# Mutational analysis of a nanobody designed against FlgN

The target is the flagellar protein FlgN from a Pseudomonadota bacterium.

Target sequence: MGKSNADDAIRFANELHNLLELEFEALKLQKLSEIESIQEKKIPLLEYLNADSIKANVQETDGEADWESFKSIISECKSAHRRNEILVNRRIESIKNALNTLTGENRDDELEMYDKLGKLAQKKNSKGILEA

Starting nanobody, numbered sequentially rather than by an antibody scheme: QVQLQESGGGLVQAGGSLRLSCAASGRTAGNNAIGWFRQAPGKEREFVAAVSSIGLITYNADSVKGRFTISRDNAKNTVSLQMNSLKPEDTAVYYCAAGRILSGQPERYQYWGQGTQVTVSS

Predicted structure:
């Protein structure tokens, strides 16, 4: 027999998990361009993972070892996503508080970060499997 | 079980290039991130570069940034490390390693190859 149908799903889920870990590091280090690049890379992964065919296989093959492994990896992705979301929201609040005292170039830099993180926080609906 | 085999090591003059290859086999080989590590005599194992399972993520250690390029061919289950502008300090045994989570920490990798010697003469 060749590769099981779940192998590609597991591969994509692992990739998403790794991307979410990279996102966490980029958020901690405030690397805005890297954060934006990560969002672009999530799009094809989420399109694949949110497909009806993936949902059907998960339901039809309940208890099958490879699909249980997939579900476990997705659970880890959900946890990593929630962790990153909390960090984004905390950074937004920290910037909002700092803007009261910042002027000039420093204020402009923080406003750019605030705007970009705010947009990131608003994209919840495109993340389906991570928030289901 | 994942099995890894490195190839492409050898002797090269400083400023030269080598291309290392890591062939992965086993049913779940394609599900793993692949990292390259190196160890020189008397030194601890050092992270070199890693690539994620699909290949959307690559990460290089600062010491090799701009000189080494990691790439992945999922159809062949191989990962390559192109090493340019080699220096004597790059002399080491190079190992490929596999694990689910891409990391610079060797303890995060479950499977290891036997290693291939790279020697850069001045």
């Amino acid at each position: 027999m060749g590769k099981s149908n779940a192998d590609d799903a597991i591969r994509f889920a692992n990739e998403l998990h790794n991307l979410l870990e990279l996102e966490f590091e980029a958020l901690k280090l405030q690397k805005l361009s890297e954060i934006e690049s990560i969002q672009e890379k999530k799009i094809p992964l989420l399109e694949y993972l949110n497909a009806d065919s993936i949902k059907a296989n998960v339901q039809e093959t309940d208890g099958e070892a490879d699909w249980e492994s997939f579900k476990s990896i997705i659970s880890e992705c959900k946890s990593a996503h929630r962790r990153n979301e909390i960090l984004v929201n905390r950074r937004i609040e920290s910037i909002k508080n700092a803007l009261n005292t910042l002027t000039g170039e420093n204020r402009d830099d923080e406003l750019e970060m605030y705007d970009k993180l705010g947009k990131l926080a608003q994209k919840k609906n495109s993340k389906g499997i991570l928030e289901a | 079980q994942v099995q890894l085999q490195e190839s492409g090591g050898g002797l090269v003059q400083a400023g030269g290039s080598l291309r290392l290859s890591c062939a992965a086999s086993g049913r779940t080989a394609g599900n793993n991130a692949i990292g390259w590590f190196r160890q020189a005599p008397g030194k601890e194992r050092e992270f070199v570069a890693a690539v994620s399972s699909i290949g959307l993520i690559t990460y290089n250690a600062d010491s090799v940034k701009g000189r080494f390029t990691i790439s992945r061919d999922n159809a062949k289950n191989t990962v390559s490390l192109q090493m340019n502008s080699l220096k004597p300090e790059d002399t080491a045994v190079y190992y490929c390693a596999a694990g689910r989570i891409l990391s610079g920490q060797p303890e995060r990798y479950q499977y290891w190859g036997q290693g291939t010697q790279v020697t850069v003469s001045s």

All structures and outcomes here are computed, so each verdict reflects a model's view of the interface and not a laboratory measurement.

## Variant 1

The nanobody takes three mutations: glycine 30 to serine in CDR1, and isoleucine 54 to serine and leucine 56 to aspartate in CDR2. The Gly30 backbone hydrogen-bonds to target Arg11, Ile54 rests against target Arg11, Phe12 and Glu15, and Leu56 against target Glu15 and Leu45.

Predicted affinity falls sharply, and the starting design remains the parent. The model finds no reliable binding arrangement. Losing two hydrophobic side chains is a plausible cause, though the mutations cannot be separated.

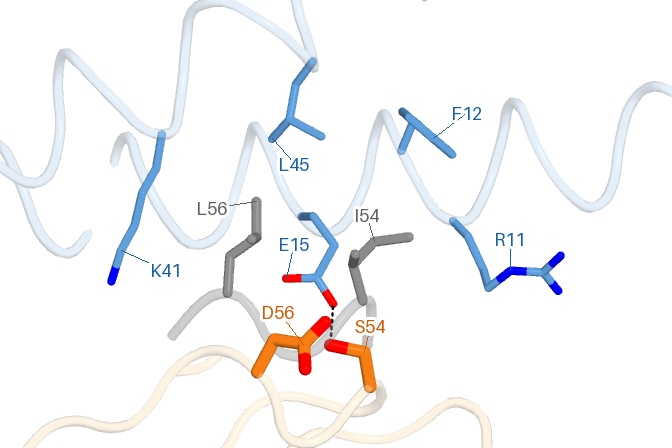
Isoleucine 54 to serine and leucine 56 to aspartate, with old side chains gray, new ones orange, and target Arg11, Phe12, Glu15, Lys41 and Leu45 blue. In every panel, a dashed line is a polar contact in that particular model; the description keeps to bonds found in a majority of the models.

## Variant 2

In CDR3, arginine 100 to asparagine replaces a residue that forms a salt bridge with target Glu76 and hydrogen bonds with target Asn14, His17 and Asn18.

By the model, this variant is far less likely to bind, and its placement is uncertain. Short, neutral asparagine probably cannot span these partners, and it offers the glutamate no countercharge.

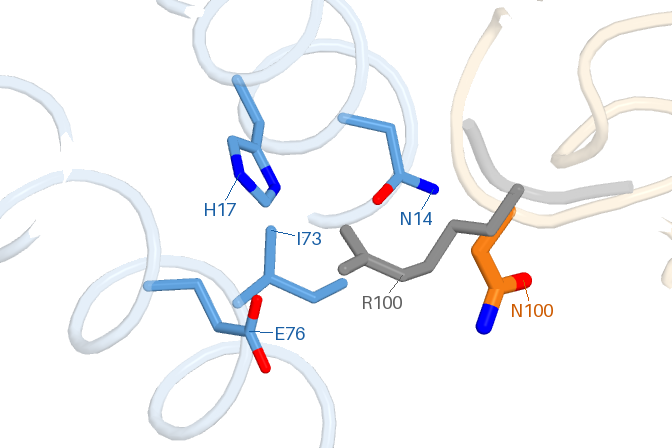
Arginine 100 to asparagine, with target Asn14, His17, Ile73 and Glu76.

## Variant 3

Isoleucine 54 to threonine alters only the CDR2 residue lying against target Arg11, Phe12 and Glu15.

A steep drop in predicted affinity follows, with no dependable complex. Threonine retains the branching but is smaller and polar, which suggests that this site needs nonpolar bulk.

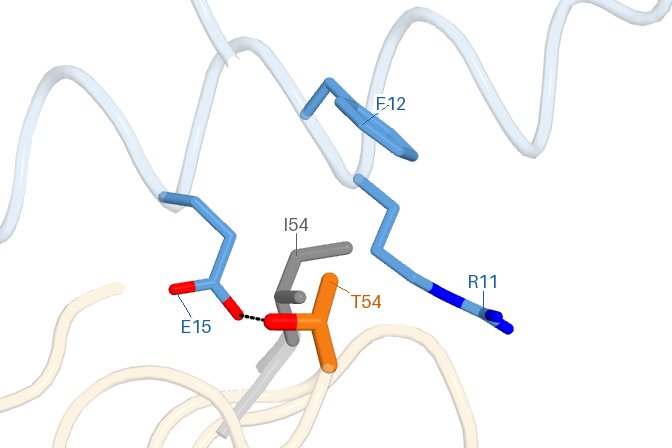
Isoleucine 54 to threonine, beside target Arg11, Phe12 and Glu15.

## Variant 4

Isoleucine 54 to leucine changes the same contact with target Arg11, Phe12 and Glu15.

Predicted affinity rises, and this variant becomes the parent. Leu54 keeps the same partners, while binder Gly55 loses a backbone hydrogen bond to target Glu15. Branching farther from the backbone may fit better, but the contacts alone do not explain the gain.

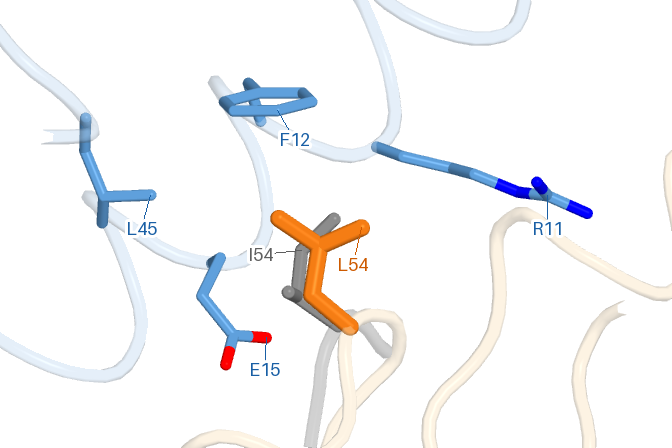
Isoleucine 54 to leucine, with target Arg11, Phe12, Glu15 and Leu45.

## Variant 5

Leucine 102 to phenylalanine enlarges a CDR3 residue whose backbone hydrogen-bonds to target Asn18.

The model rates binding much less likely. Phe102 keeps that bond and leans on the same asparagine, but binder Ser53 loses a hydrogen bond to target Glu15, and binder Ile101 leaves target His17. In this parent, the ring may unsettle other contacts.

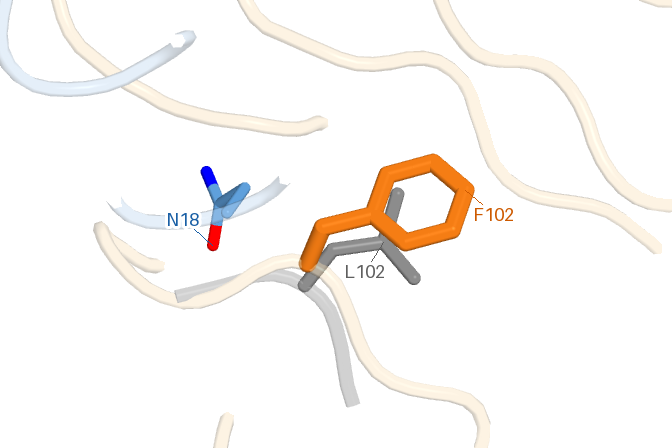
Leucine 102 to phenylalanine, beside target Asn18.

## Variant 6

Alanine 33 to leucine affects a CDR1 position with no lasting target contact.

Predicted affinity is essentially unchanged, so the parent stays. Leu33 only grazes target Asn18, apparently too lightly to matter here.

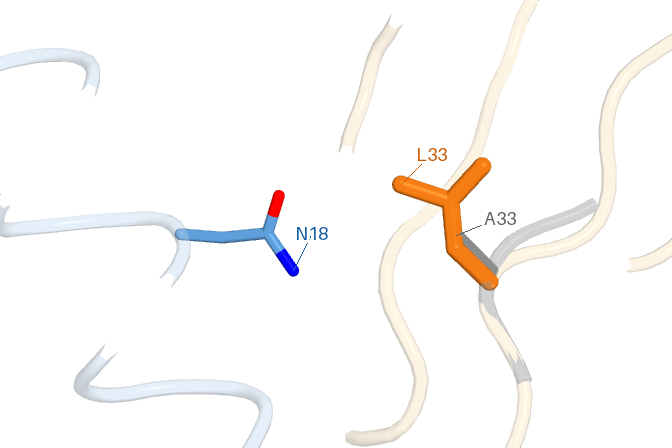
Alanine 33 to leucine, near target Asn18.

## Variant 7

Isoleucine 57 to lysine replaces a CDR2 side chain seated on target Asn18, Leu19 and Leu22.

Predicted affinity falls steeply, and the model cannot place the nanobody reliably. A charged amine is probably a poor match for the two target leucines.

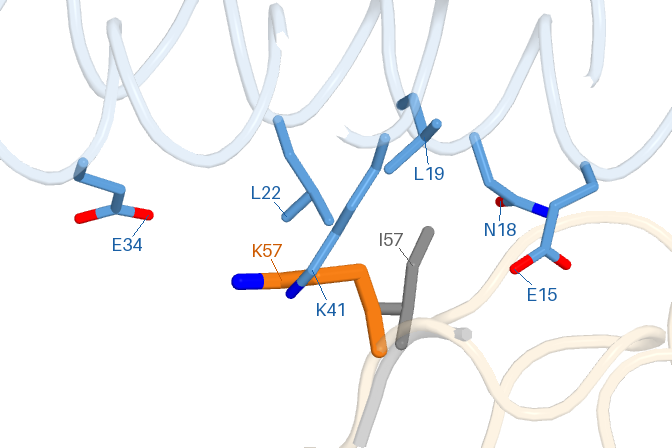
Isoleucine 57 to lysine, with target residues including Asn18, Leu19 and Leu22.

## Variant 8

Asparagine 32 to tyrosine in CDR1 accompanies isoleucine 101 to leucine and leucine 102 to phenylalanine in CDR3. Asn32 has no consistent target partner, Ile101 touches target His17, and the Leu102 backbone bonds to target Asn18.

By the model, binding is about as likely as before, and the parent is retained. Leu101 reaches target His17 and Asn18, Phe102 lies against target Asn18 and Leu22, and Tyr32 stays unengaged. Comparison with variant 5 suggests that the accompanying mutations offset the cost of Phe102.

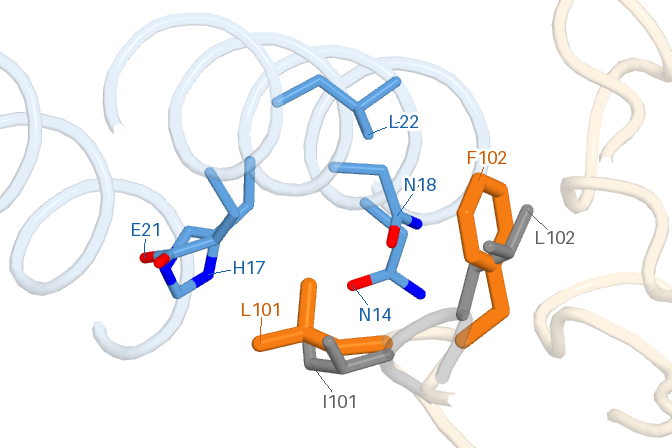
Isoleucine 101 to leucine and leucine 102 to phenylalanine, near target His17, Asn18 and Leu22.

## Variant 9

Glycine 30 to glutamine is paired with arginine 100 to tyrosine. The Gly30 backbone bonds to target Arg11, and Arg100 engages target Asn14, His17, Asn18 and Glu76.

The pair is far less likely to bind, by the model, and yields no trustworthy structure. Tyrosine cannot form the salt bridge, a likely cause given variant 2, although Gln30 may contribute.

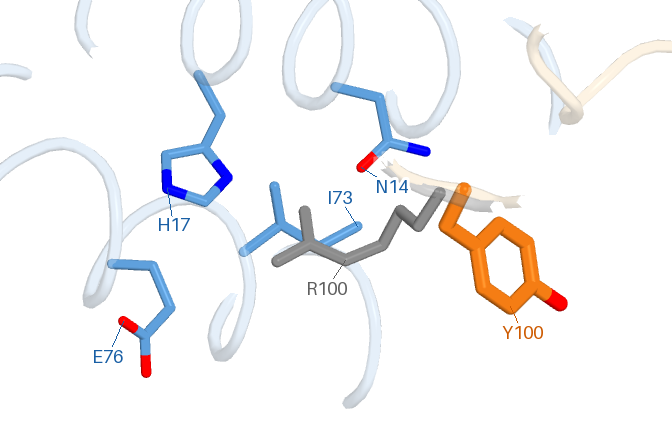
Arginine 100 to tyrosine, with target Asn14, His17, Ile73 and Glu76.

## Variant 10

Leucine 54 to serine and leucine 56 to aspartate change residues that together cover target Arg11, Phe12, Glu15 and Leu45.

The loss in predicted affinity is large. Ser54 contacts only target Glu15, and Asp56 holds no partner. CDR1 loses several contacts while others appear, including a salt bridge from binder Asp62 to target Lys31. The nanobody seems to shift without its hydrophobic anchors, and target Glu15 may also repel the aspartate.

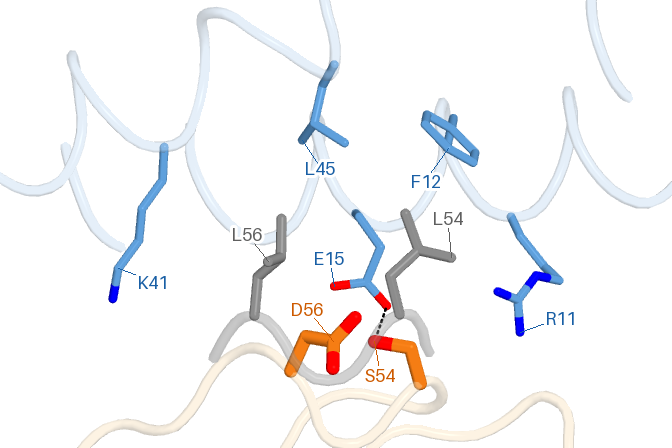
Leucine 54 to serine and leucine 56 to aspartate, near target Phe12, Glu15 and Leu45.

## Variant 11

Leucine 54 to arginine puts a positive charge at the position touching target Arg11, Phe12 and Glu15.

Binding becomes much less likely in the model, which settles on no clear arrangement. Despite the nearby glutamate, arginine probably suits neither the ring of target Phe12 nor the like charge of target Arg11.

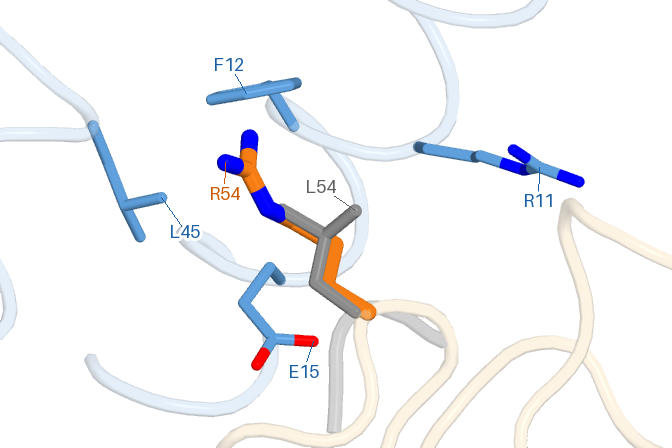
Leucine 54 to arginine, overlaid on the parent's pose, with target Arg11, Phe12, Glu15 and Leu45.

## Variant 12

This variant combines asparagine 31 to aspartate, serine 53 to phenylalanine and leucine 56 to isoleucine. Asn31 in CDR1 contacts target Ile10 and Asn14. In CDR2, Ser53 hydrogen-bonds to target Arg11 and Glu15, and Leu56 contacts target Glu15, Lys41 and Leu45.

Predicted affinity falls. Asp31 disengages, Phe53 rests on target Arg11, and Ile56 on target Lys41 and Leu45. All three positions lose their hydrogen bonds to the target, which the new packing apparently cannot replace.

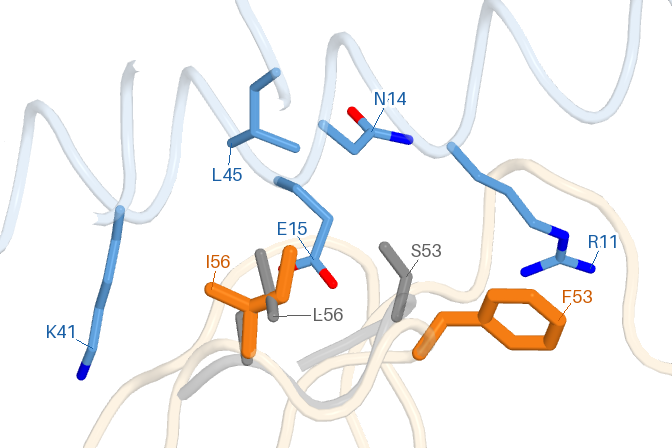
Leucine 56 to isoleucine and serine 53 to phenylalanine, near target Arg11, Glu15, Lys41 and Leu45.

## Variant 13

Arginine 100 to lysine conserves the charge of the residue linking target Asn14, His17, Asn18 and Glu76.

The variant is less likely to bind, by the model. Lys100 preserves the salt bridge and its backbone bond but loses target Asn14 and His17. Charge therefore seems to be only part of the requirement, with arginine's broad guanidinium group supplying additional hydrogen bonds.

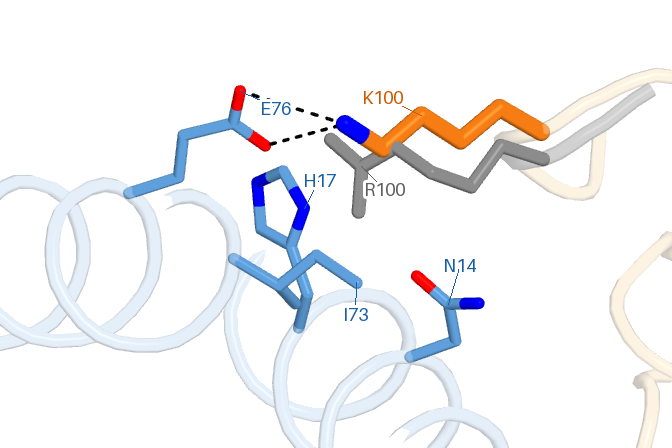
Arginine 100 to lysine, with target Asn14, His17, Ile73 and Glu76.

## Variant 14

Isoleucine 57 to leucine moves a methyl branch on the side chain facing target Asn18, Leu19 and Leu22.

Predicted affinity drops sharply. Leu57 touches the same residues, so the contacts leave the result unexplained. Isoleucine's particular shape may matter here.

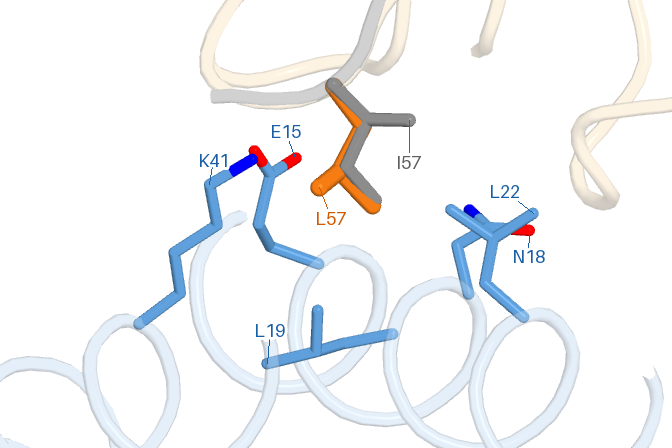
Isoleucine 57 to leucine, with target residues including Asn18, Leu19 and Leu22.

## Variant 15

Asparagine 32 to tyrosine and isoleucine 101 to leucine are joined by glutamine 105 to serine in CDR3. Of the original residues, only Ile101 consistently touches the target, at His17.

The model finds binding more likely, and all three mutations pass into the new parent. Leu101 adds contact with target Asn18, as does binder Leu102, while binder Asn31 and Asn74 now meet target Arg11. Tyr32 and Ser105 have no stable partners. Closer CDR3 packing may explain the gain, but no single mutation can be credited.

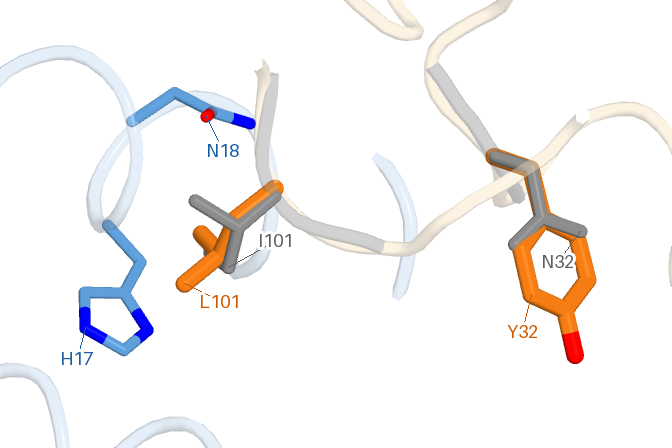
Isoleucine 101 to leucine and asparagine 32 to tyrosine, with target His17 and Asn18.

## Variant 16

Leucine 102 to phenylalanine comes with glutamine 110 to aspartate, also in CDR3. Leu102 touches and hydrogen-bonds to target Asn18, whereas Gln110 has no persistent contact.

Predicted affinity declines. Phe102 extends to target Leu22, Asp110 remains unengaged, and binder Leu56 loses its backbone bond to target Lys41. The ring may again disturb distant contacts, though the added charge could also matter.

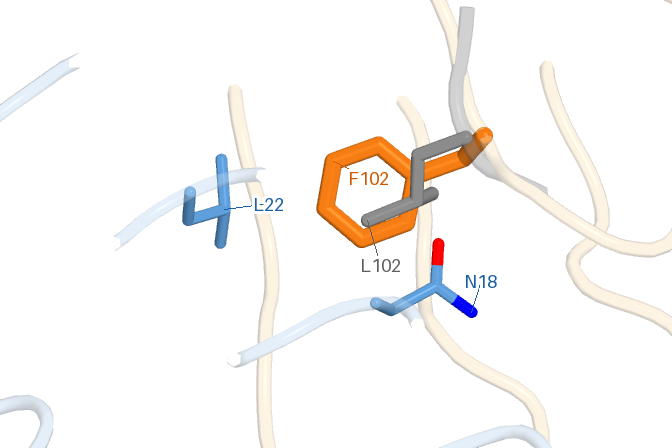
Leucine 102 to phenylalanine, beside target Asn18 and Leu22.

## Variant 17

Serine 53 to glycine is combined with leucine 54 to isoleucine. Ser53 hydrogen-bonds to target Arg11 and Glu15, and Leu54 lies against both and target Phe12.

Predicted affinity holds about level, and neither mutation is kept. Gly53 retains only a backbone bond to target Glu15, while Ile54 preserves the packing. Binder Gly55 regains its bond to that glutamate, perhaps compensating in part.

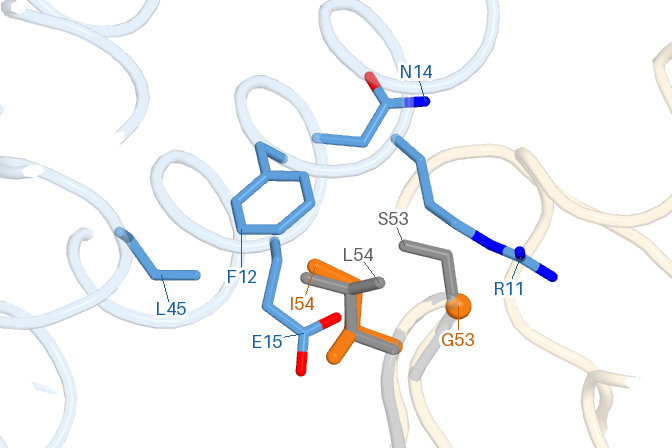
Leucine 54 to isoleucine and serine 53 to glycine, near target Arg11, Phe12 and Glu15.

## Variant 18

Alanine 33 to leucine and leucine 102 to phenylalanine are made together. Ala33 lacks a regular target partner, and Leu102 meets target Asn18 through packing and a backbone bond.

Predicted affinity rises, and both mutations are kept. Leu33 just brushes target Asn18, and Phe102 retains only the backbone bond. Binder Arg27 gains packing against target Asp7, while binder Asn31 leaves target Arg11. These small shifts do not explain the gain. Neither mutation helps alone in the earlier parent, so they may depend on each other or on those from variant 15.

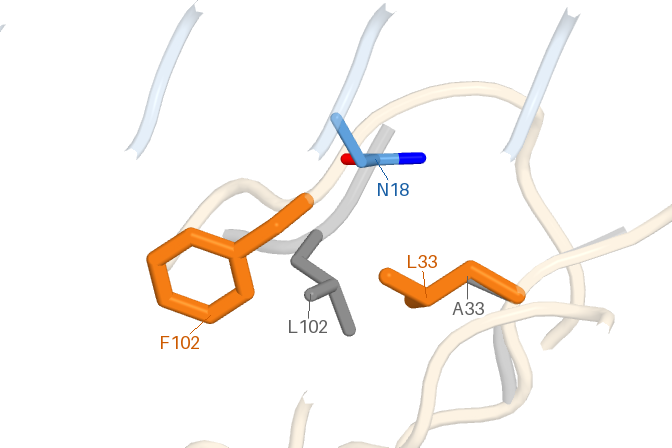
Leucine 102 to phenylalanine and alanine 33 to leucine, with target Asn18.

## Final design

Variant 18 is the best overall, with predicted affinity far above the start and a confidently modelled interface. Its new residues are Tyr32, Leu33, Leu54, Leu101, Phe102 and Ser105.

Final sequence: QVQLQESGGGLVQAGGSLRLSCAASGRTAGNYLIGWFRQAPGKEREFVAAVSSLGLITYNADSVKGRFTISRDNAKNTVSLQMNSLKPEDTAVYYCAAGRLFSGSPERYQYWGQGTQVTVSS

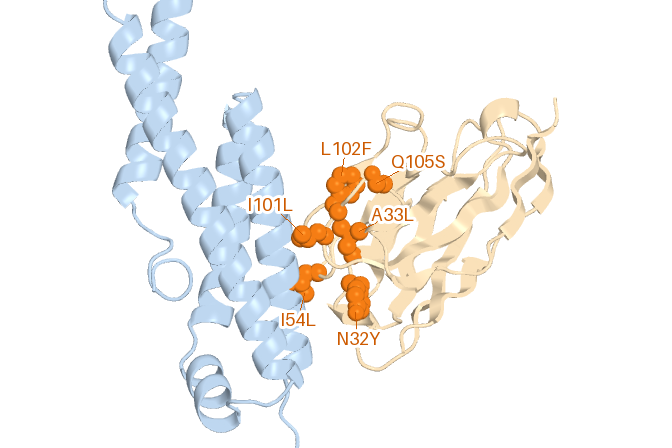
The final complex, with FlgN pale blue, the nanobody pale orange and side chains that differ from the start as orange spheres.

## What FlgN wants from a binder

The predictions favor aliphatic CDR2 side chains against the target's helical surface: leucine at 54 by target Phe12, leucine at 56 by target Leu45, and isoleucine at 57 on target Leu19. Shape appears to matter, since leucine outperforms isoleucine at 54 and the reverse holds at 57. Alongside them, binder Ser52, Ser53 and the loop backbone hydrogen-bond to target Glu15.

In CDR3, the model prefers arginine at 100, which joins a salt bridge to target Glu76 with hydrogen bonds to target Asn14 and His17. Leucine at 101 suits target His17 and Asn18, though it is tested only in combination. Phenylalanine at 102 appears in an improved variant only together with binder Leu33. In CDR1, Arg27 pairs with target Asp7 and Asp66 but is never varied.

The predictions argue against polar or charged residues at 54, lysine or leucine at 57, and replacing Arg100, even with lysine. Aspartate at 56 also looks unfavorable, although it is never tested alone.